Self-study questions: a minibinder for a cyclophilin TM1367-like protein

The target is the cyclophilin TM1367-like domain-containing protein from Archaea.

Target sequence: MRTMRIRITVEGKGHATGELDDRNPESARRIYDSLPIEGRALLWMEEVYFDIPLDLDYENPSDSASPGDISYWPPGYALCIFFGSTQPYSPVNHIGRITKNLELFFSVDEGDRIIIEREE

Starting minibinder, the first baseline: DRRERNEKIVSSLKAMFKRLFERYPDEPEEVYEFFVEGANKIMANTDDEELIELLEDAIEELREYAEELEQ

Predicted structure:
Amino acid sequence: MRTMRIRITVEGKGHATGELDDRNPESARRIYDSLPIEGRALLWMEEVYFDIPLDLDYENPSDSASPGDISYWPPGYALCIFFGSTQPYSPVNHIGRITKNLELFFSVDEGDRIIIEREE
Amino acid sequence: DRRERNEKIVSSLKAMFKRLFERYPDEPEEVYEFFVEGANKIMANTDDEELIELLEDAIEELREYAEELEQ
């Protein structure tokens, strides 16, 4: 059985590891199948986000987030990484968690290039 | 610096919503109401008076922006 593990690179700053889960399994599968993806970091409080080329609907949405959550936000077509106590602006589909080096995201500036790819 | 952090938060939120206005050009009032709903939630969950003031200013700014789009 295969774990959907991903590498998140902040160009010039380092990388983190994430694992997708089954809280929103179709959303997670669609995102995983679309990797690699990249974008330019936007910040909102302790959340990094950027648009991705997927139009996903709400699946099993949540009003809350914990540090380490990786999520999809349908209104903005955005992949989101929560790294502090910040709560989502509106409900999100959680798709996974950061499992190594969550601390990286405290160093992210707006405009940083973020690359997400499968990690074997 | 807390003031600078709060200004960045609100500036980023306004930029996010200007992109949403562009994505949903036929529904500017609905985008505005979505902004206000989230902004009110943030204000209800903080005691940072400077952040509240910045969000109240943003509500007025985006109201004017939405009204201009409807013309």

Every structure and every binding outcome below was computed, and none has been measured in a laboratory.

Is binding gained or reduced with I9L+G38W?

Result: Reduced, by a wide margin in the prediction. In the baseline, binder Ile9, on the first helix, packs against target Trp44 and Met45, while Gly38, on the second helix, lightly touches target Tyr89. With both mutations the model no longer places the binder reliably. Tryptophan is far bulkier than glycine and may crowd this spot, but the pair was not separated. The starting design stays the baseline.

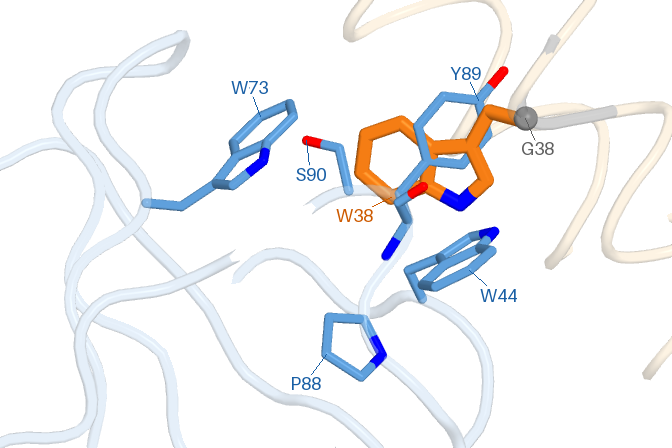
G38W modelled onto the earlier design's pose, with the old side chain in gray, the new one in orange and target residues, including Trp44, Trp73 and Tyr89, in blue. In every panel, a dashed line is a polar contact in that particular model; the text counts only contacts that most of the models share.

Is binding to the target preserved in the K41L variant?

Result: Yes, essentially preserved, as predicted. Binder Lys41, on the second helix, only grazes target Pro88, and Leu41 makes no steady contact at all. Neighboring Ile42 loses its packing on target Trp44, yet the ranking hardly moves. Position 41 probably matters little because it sits at the edge of the contact. The baseline keeps Lys41.

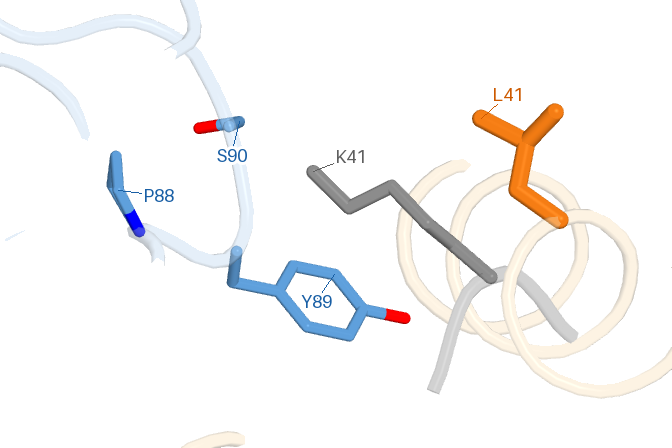
K41L, shown with target residues Pro88, Tyr89 and Ser90.

Would the F17M+F35R+K41N+I42L variant be a stronger or a weaker candidate for binding the target?

Result: Weaker, it seems, and the predicted drop is large. In the baseline, binder Phe17 packs on target Tyr89, Ile42 packs on Trp44 and Tyr89, and the backbone of Phe35 hydrogen-bonds to Tyr89. No dependable pose survives the four mutations. Arg35 brings a charge to a largely nonpolar area, a possible cause, though the blame cannot be assigned. The baseline is unchanged.

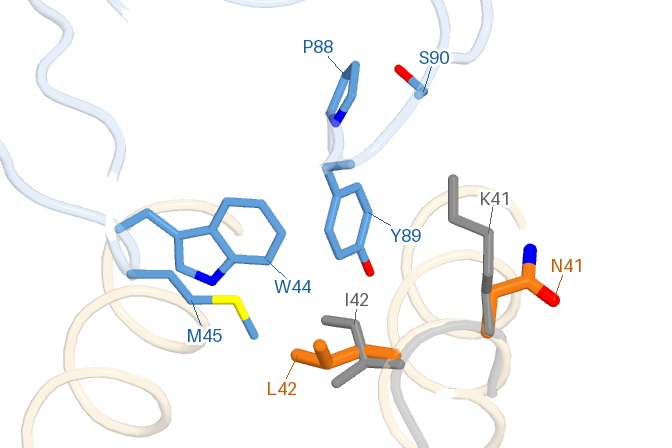
I42L and K41N modelled onto the earlier design's pose, near target residues Trp44, Met45, Pro88 and Tyr89.

Does M16L+F35W+A39L+K41G weaken binding?

Result: Yes, it does, and heavily, according to the prediction. Binder Met16, on the first helix, packs on target Tyr49 and Trp73 in the baseline. On the second helix, Phe35 and Ala39 both hydrogen-bond to Tyr89 through their backbones, and Lys41 grazes Pro88. The new design has no pose to trust. Leu39 and Trp35 are both larger than what they replace, so crowding near Tyr89 is one possibility. The baseline stands.

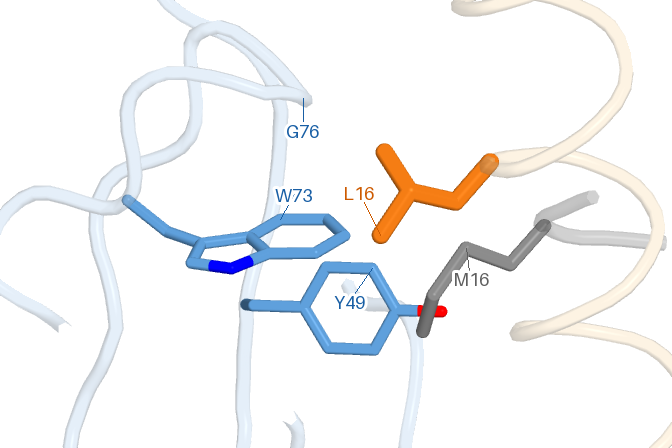
M16L, shown with target residues Tyr49, Trp73 and Gly76.

I would be grateful to learn whether the I9V+S12A+R23W+I42F variant is expected to keep, gain or lose binding to the target.

Result: Likely to lose binding, and by a lot. Baseline Arg23, near the end of the first helix, forms a salt bridge with target Asp51 and packs on Tyr77. Ser12 hydrogen-bonds to the backbone of target Leu43 and to Glu110, while Ile9 and Ile42 both pack on Trp44. The model cannot settle the new design on the target. Trp23 has no positive charge to offer Asp51, which may contribute. None of the four is carried forward.

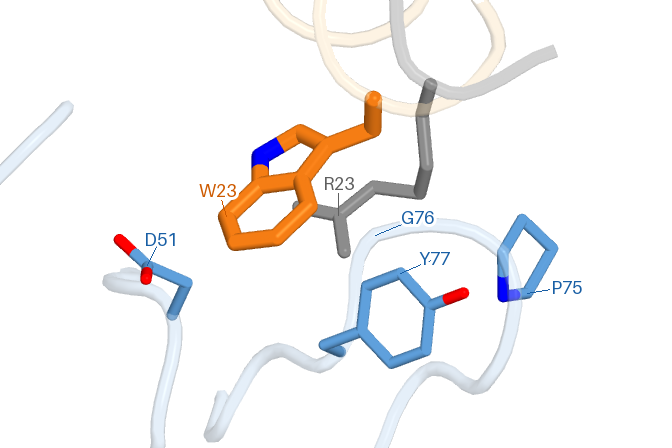
R23W, shown with target residues Asp51, Pro75, Gly76 and Tyr77.

Is binding gained or reduced with M16R+R23E+F35R+I42P?

Result: Reduced, again by a large predicted margin. The mutations replace Met16, which packs on target Tyr49 and Trp73; Arg23, which pairs with Asp51; Phe35, whose backbone bonds to Tyr89; and Ile42, which packs on Trp44 and Tyr89. The binder's placement becomes unreliable. Glu23 would set a negative charge against the negative Asp51, a likely handicap, but the other three changes may matter as much. The baseline is kept.

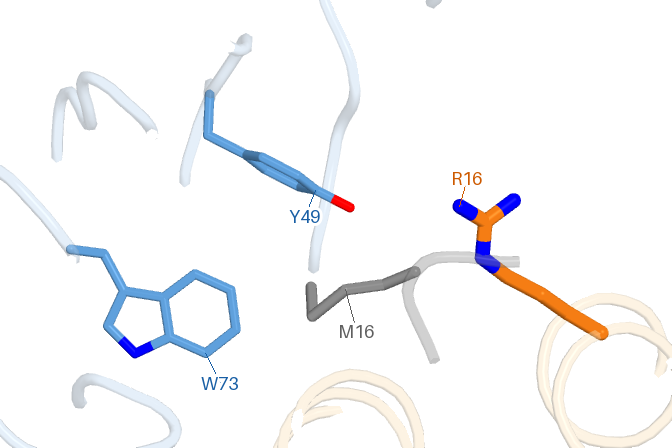
M16R modelled onto the earlier design's pose, near target residues Tyr49 and Trp73.

Is binding to the target preserved in the M16L+K41H variant?

Result: No, it's predicted to be much reduced. Binder Met16 packs on target Tyr49 and Trp73, whereas Lys41 merely brushes Pro88. Since K41L alone changed little, suspicion falls on M16L, but histidine at 41 was not tried by itself. Leucine is nonpolar like methionine, and with no dependable pose the contacts do not explain the size of the loss. The baseline remains.

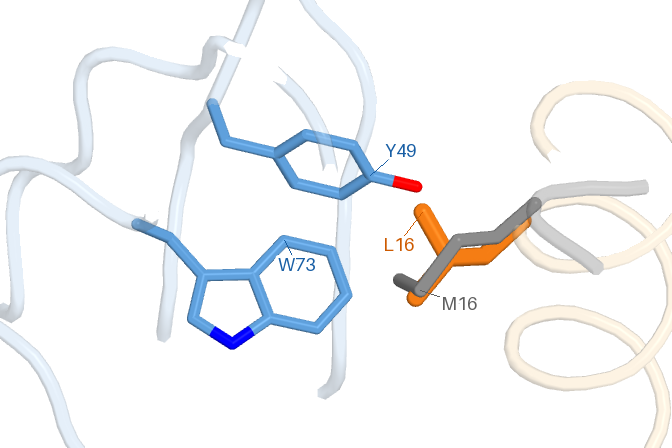
M16L, shown with target residues Tyr49 and Trp73.

Would the L13W+M16L variant be a stronger or a weaker candidate for binding the target?

Result: Weaker, it seems, with a large predicted loss. Leu13, on the binder's first helix, packs on target Trp44 and Tyr89, and Met16 packs on Tyr49 and Trp73. Neither new side chain can be placed with confidence. Trp13 may be too big for its place, but M16L is present as well, so the two effects stay tangled. The baseline does not change.

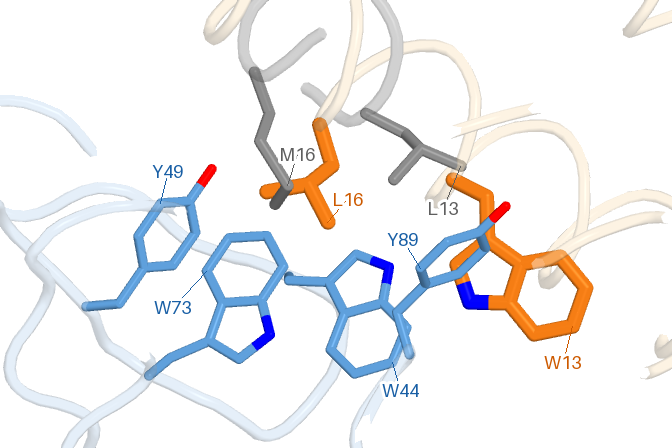
M16L and L13W, shown with target residues Trp44, Tyr49, Trp73 and Tyr89.

Does L13A+R23K weaken binding?

Result: No, the prediction is that it strengthens it. Ala13 still packs on target Trp44 but gives up Tyr89. Lys23 keeps the salt bridge with Asp51 and packs on Gly76 instead of Tyr77. Elsewhere on the binder, Ser12 now packs on Trp44, Met16 on Tyr89, and Arg19 forms a salt bridge with Asp51, while Ile42 loses Trp44 and Tyr89. The smaller Ala13 may leave room for its neighbors, though the credit belongs to the pair. Both mutations enter the new baseline.

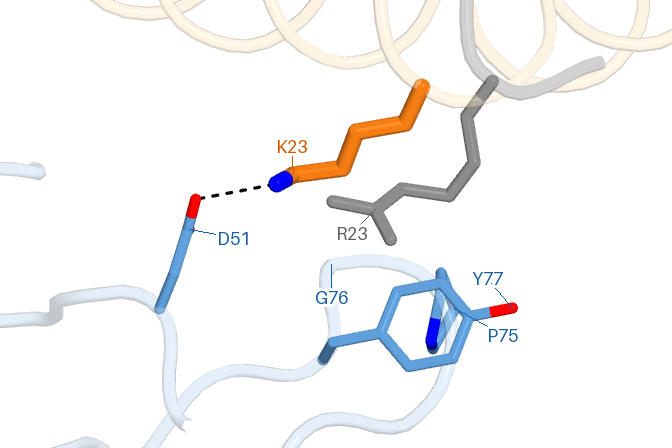
R23K, shown with target residues Asp51, Pro75, Gly76 and Tyr77.

I would be grateful to learn whether the I9Y variant is expected to keep, gain or lose binding to the target.

Result: Likely to gain binding. In the current baseline Ile9 packs on target Met45; Tyr9 packs on both Met45 and Trp44. Binder Lys8 also reaches Met45 and Phe35 now packs on Tyr89, at the cost of Met16's contact with Tyr49. The larger, aromatic side chain probably suits this nonpolar patch better. Tyr9 joins the baseline.

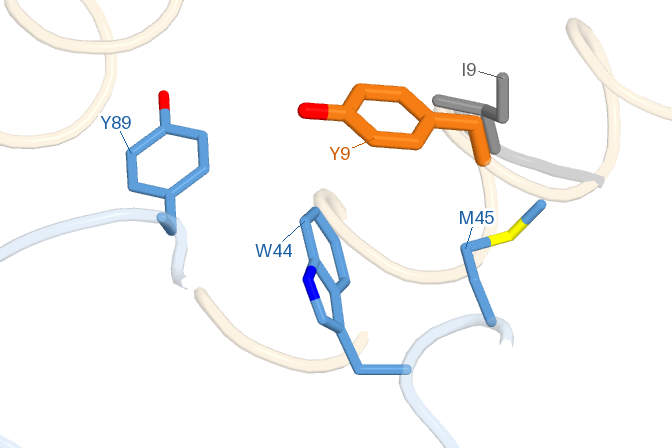
I9Y, shown with target residues Trp44, Met45 and Tyr89.

Is binding gained or reduced with K23L?

Result: Reduced, plainly though not drastically, in the prediction. Lys23 holds a salt bridge with target Asp51 and packs on Gly76. Leu23 keeps only the packing, and a new contact between binder Tyr24 and Pro75 does not make up the difference. As this is a single mutation, the lost positive charge is the likeliest reason. The baseline retains Lys23.

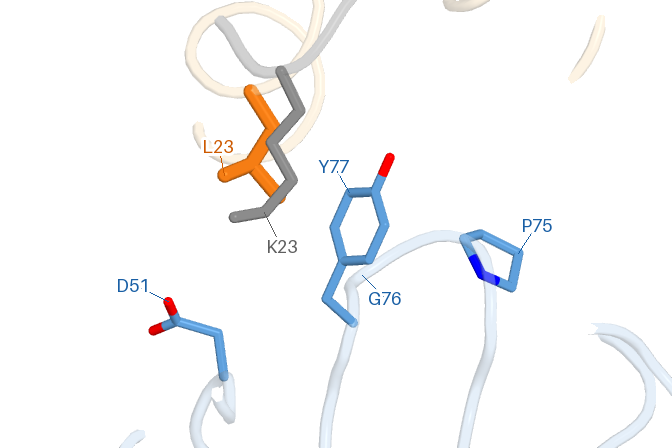
K23L, shown with target residues Asp51, Pro75, Gly76 and Tyr77.

Is binding to the target preserved in the R5H+Y9W+R19F+Y24M variant?

Result: No, it's predicted to be far weaker, even though the binder still docks. His5 barely meets target Met45, where Arg5 packed. Trp9 keeps Trp44 and Met45 and adds Tyr89. Phe19 packs on Leu42, Tyr49 and Asp51 but loses Arg19's salt bridge with Asp51. Met24 gives up Tyr24's side-chain hydrogen bond to the backbone of Pro75. Met16 regains Tyr49. The lost polar links probably outweigh the added packing. The baseline holds.

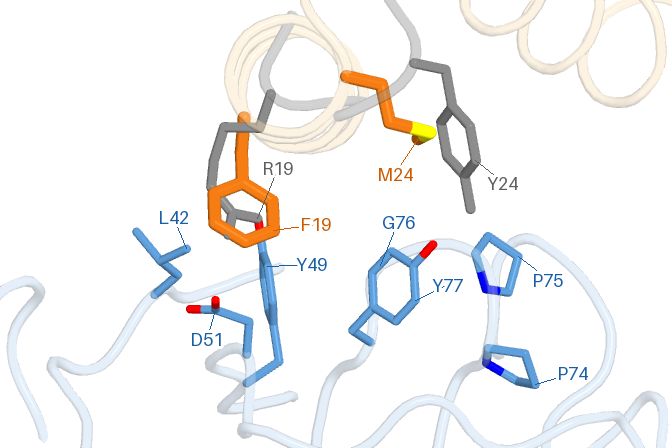
R19F and Y24M, shown with target residues Leu42, Tyr49, Asp51, Pro75 and Tyr77.

Would the F17Y+K23T+F34K+A39V variant be a stronger or a weaker candidate for binding the target?

Result: Weaker, it seems, by a large predicted margin. Baseline Phe34, on the second helix, packs on target Trp73, Pro75 and Ser90; Phe17 packs on Tyr89; Lys23 pairs with Asp51; and the backbone of Ala39 bonds to Tyr89. The new design yields no reliable pose. Putting charged Lys34 beside Trp73 and Pro75 looks unfavorable, but the mutations came together. The baseline is unaltered.

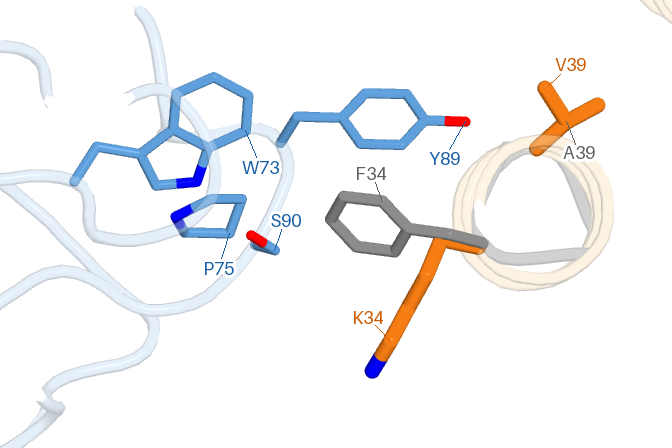
F34K and A39V modelled onto the earlier design's pose, near target residues Trp73, Pro75, Tyr89 and Ser90.

Does Y9W weaken binding?

Result: No, predicted binding looks unaffected. Trp9 keeps Tyr9's packing on target Trp44 and Met45 and adds Tyr89, and binder Met16 picks up Tyr49. Those extra contacts bring no clear benefit, and the contacts do not say why. It seems that either large aromatic side chain serves here. The baseline keeps Tyr9.

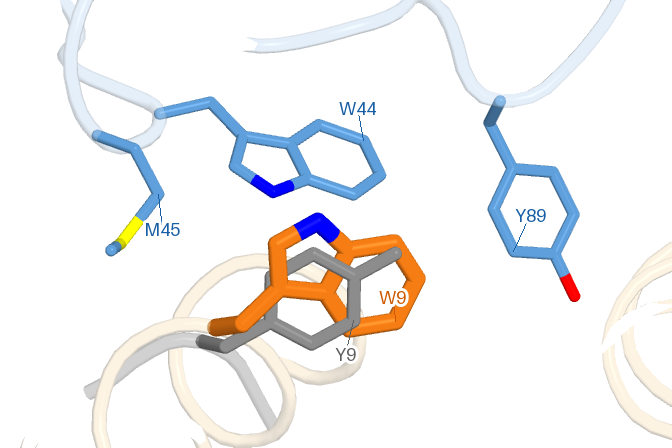
Y9W, shown with target residues Trp44, Met45 and Tyr89.

I would be grateful to learn whether the S12Q variant is expected to keep, gain or lose binding to the target.

Result: Likely to gain binding. Ser12 packs only on target Trp44 in this baseline. Gln12 packs on Trp44 and Leu43, and its side chain hydrogen-bonds to the backbone of Met45. Binder Met16 meanwhile exchanges Trp44 for Tyr49. Glutamine is longer than serine and still polar, which probably lets it do both jobs. Gln12 is carried forward.

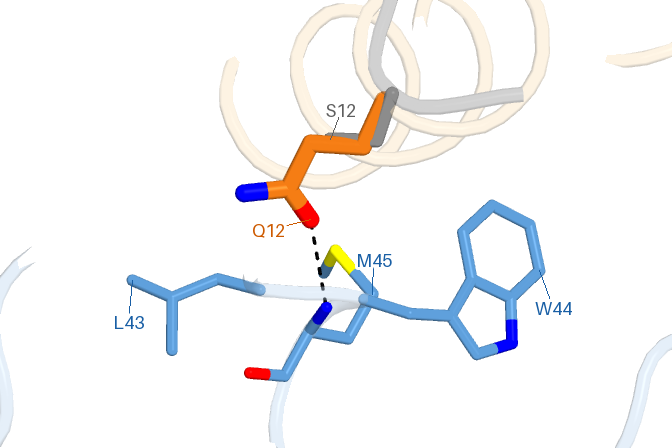
S12Q, shown with target residues Leu43, Trp44 and Met45.

Is binding gained or reduced with Y24H+F34L+I42L+A58L?

Result: Gained, according to the prediction. His24 keeps the side-chain hydrogen bond to the backbone of target Pro75 and packs on Tyr77. Leu34 retains Pro75 and Ser90 but drops Trp73, while Leu42 adds Trp44 to Tyr89. Position 58, on the third helix, has no steady target contact before or after. Arg19 regains its salt bridge with Asp51, though Arg5 loses one with Glu46 and Tyr9 loses Trp44. Positions 34 and 42 stay nonpolar, which fits their surroundings, but no single mutation can claim the gain. All four join the baseline.

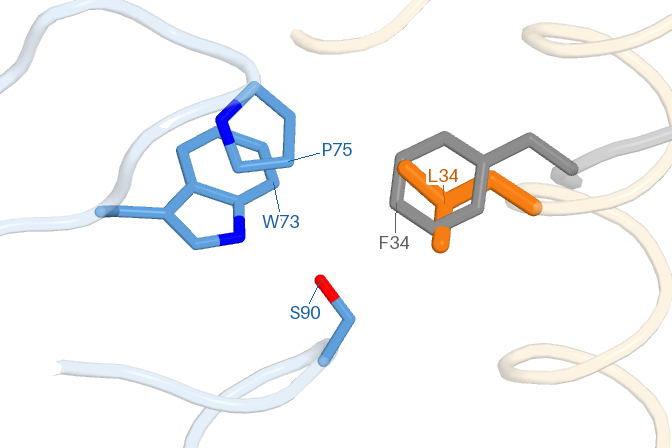
F34L, shown with target residues Trp73, Pro75 and Ser90.

Is binding to the target preserved in the E4A variant?

Result: Yes, essentially preserved, as predicted. Glu4, near the start of the binder's first helix, has no steady contact with the target, and neither does Ala4. Removing a charge that meets nothing would be expected to change little. The baseline keeps Glu4.

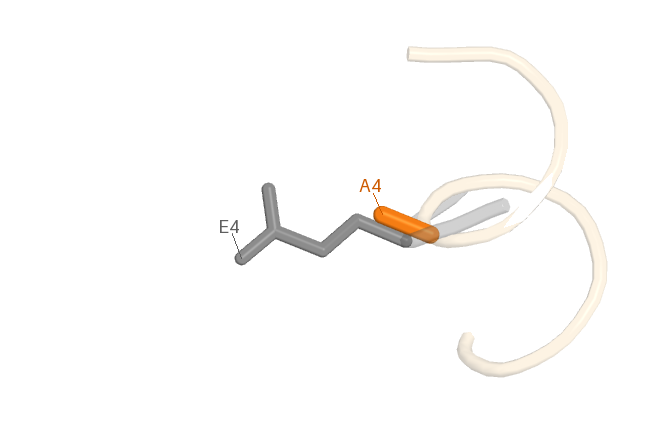
E4A, with no target residue close enough to be drawn.

Would the A39M variant be a stronger or a weaker candidate for binding the target?

Result: Weaker, it seems, and by a large predicted margin. Ala39's backbone hydrogen-bonds to target Tyr89. Met39 packs on Tyr89 and Trp44 instead, and that hydrogen bond disappears. Binder Leu42 gains Met45, while Leu34 loses Ser90. The bulkier side chain probably costs more by disturbing the backbone link than its packing returns. Ala39 stays.

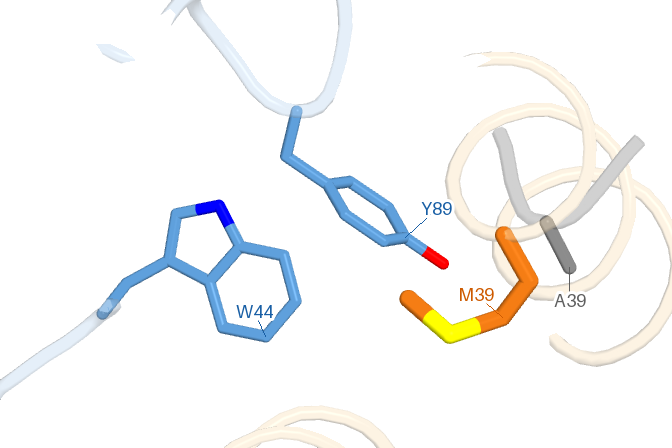
A39M, shown with target residues Trp44 and Tyr89.

The overall best is therefore the baseline that took in Y24H+F34L+I42L+A58L, on top of L13A+R23K, I9Y and S12Q. It is predicted to bind far better than the starting design.

Best design: DRRERNEKYVSQAKAMFKRLFEKHPDEPEEVYELFVEGANKLMANTDDEELIELLEDLIEELREYAEELEQ

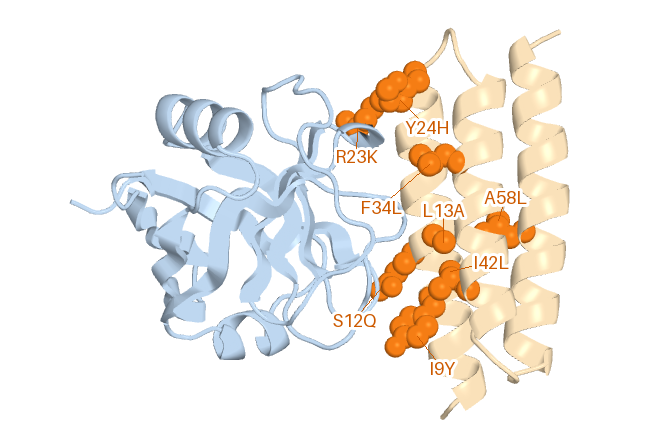
The whole complex, with the target in pale blue, the binder in pale orange and the side chains that differ from the start as orange spheres.

What does this target want from a binder? The predictions favor a first helix that lays nonpolar and aromatic side chains over target Trp44, Met45, Tyr49, Trp73 and Tyr89, with positive charge near Asp51. At position 9 a large aromatic is favored: tyrosine improves on isoleucine, and tryptophan does about as well. Position 12 favors a longer polar side chain, glutamine over serine. Position 13 accepts alanine, in a pair that gained. Position 23 needs a positive charge, since leucine alone weakens binding; Arg19 appears to help at the same aspartate, though it was replaced only within a group.

In the loop, tyrosine or histidine at 24 can hydrogen-bond to the backbone of Pro75. On the second helix, 34 and 42 suit nonpolar side chains, and 39 should stay small, as methionine there is costly by itself. Keeping Met16, Phe17 and Phe35 is the cautious choice: every design that changed them fell sharply, but always with other mutations present. Avoid negative or missing charge at 23, and be wary of charge at 16, 34 or 35 and of proline at 42, all seen only in losing groups. Positions 4 and 41 look tolerant of at least one substitution each, so they offer little to gain.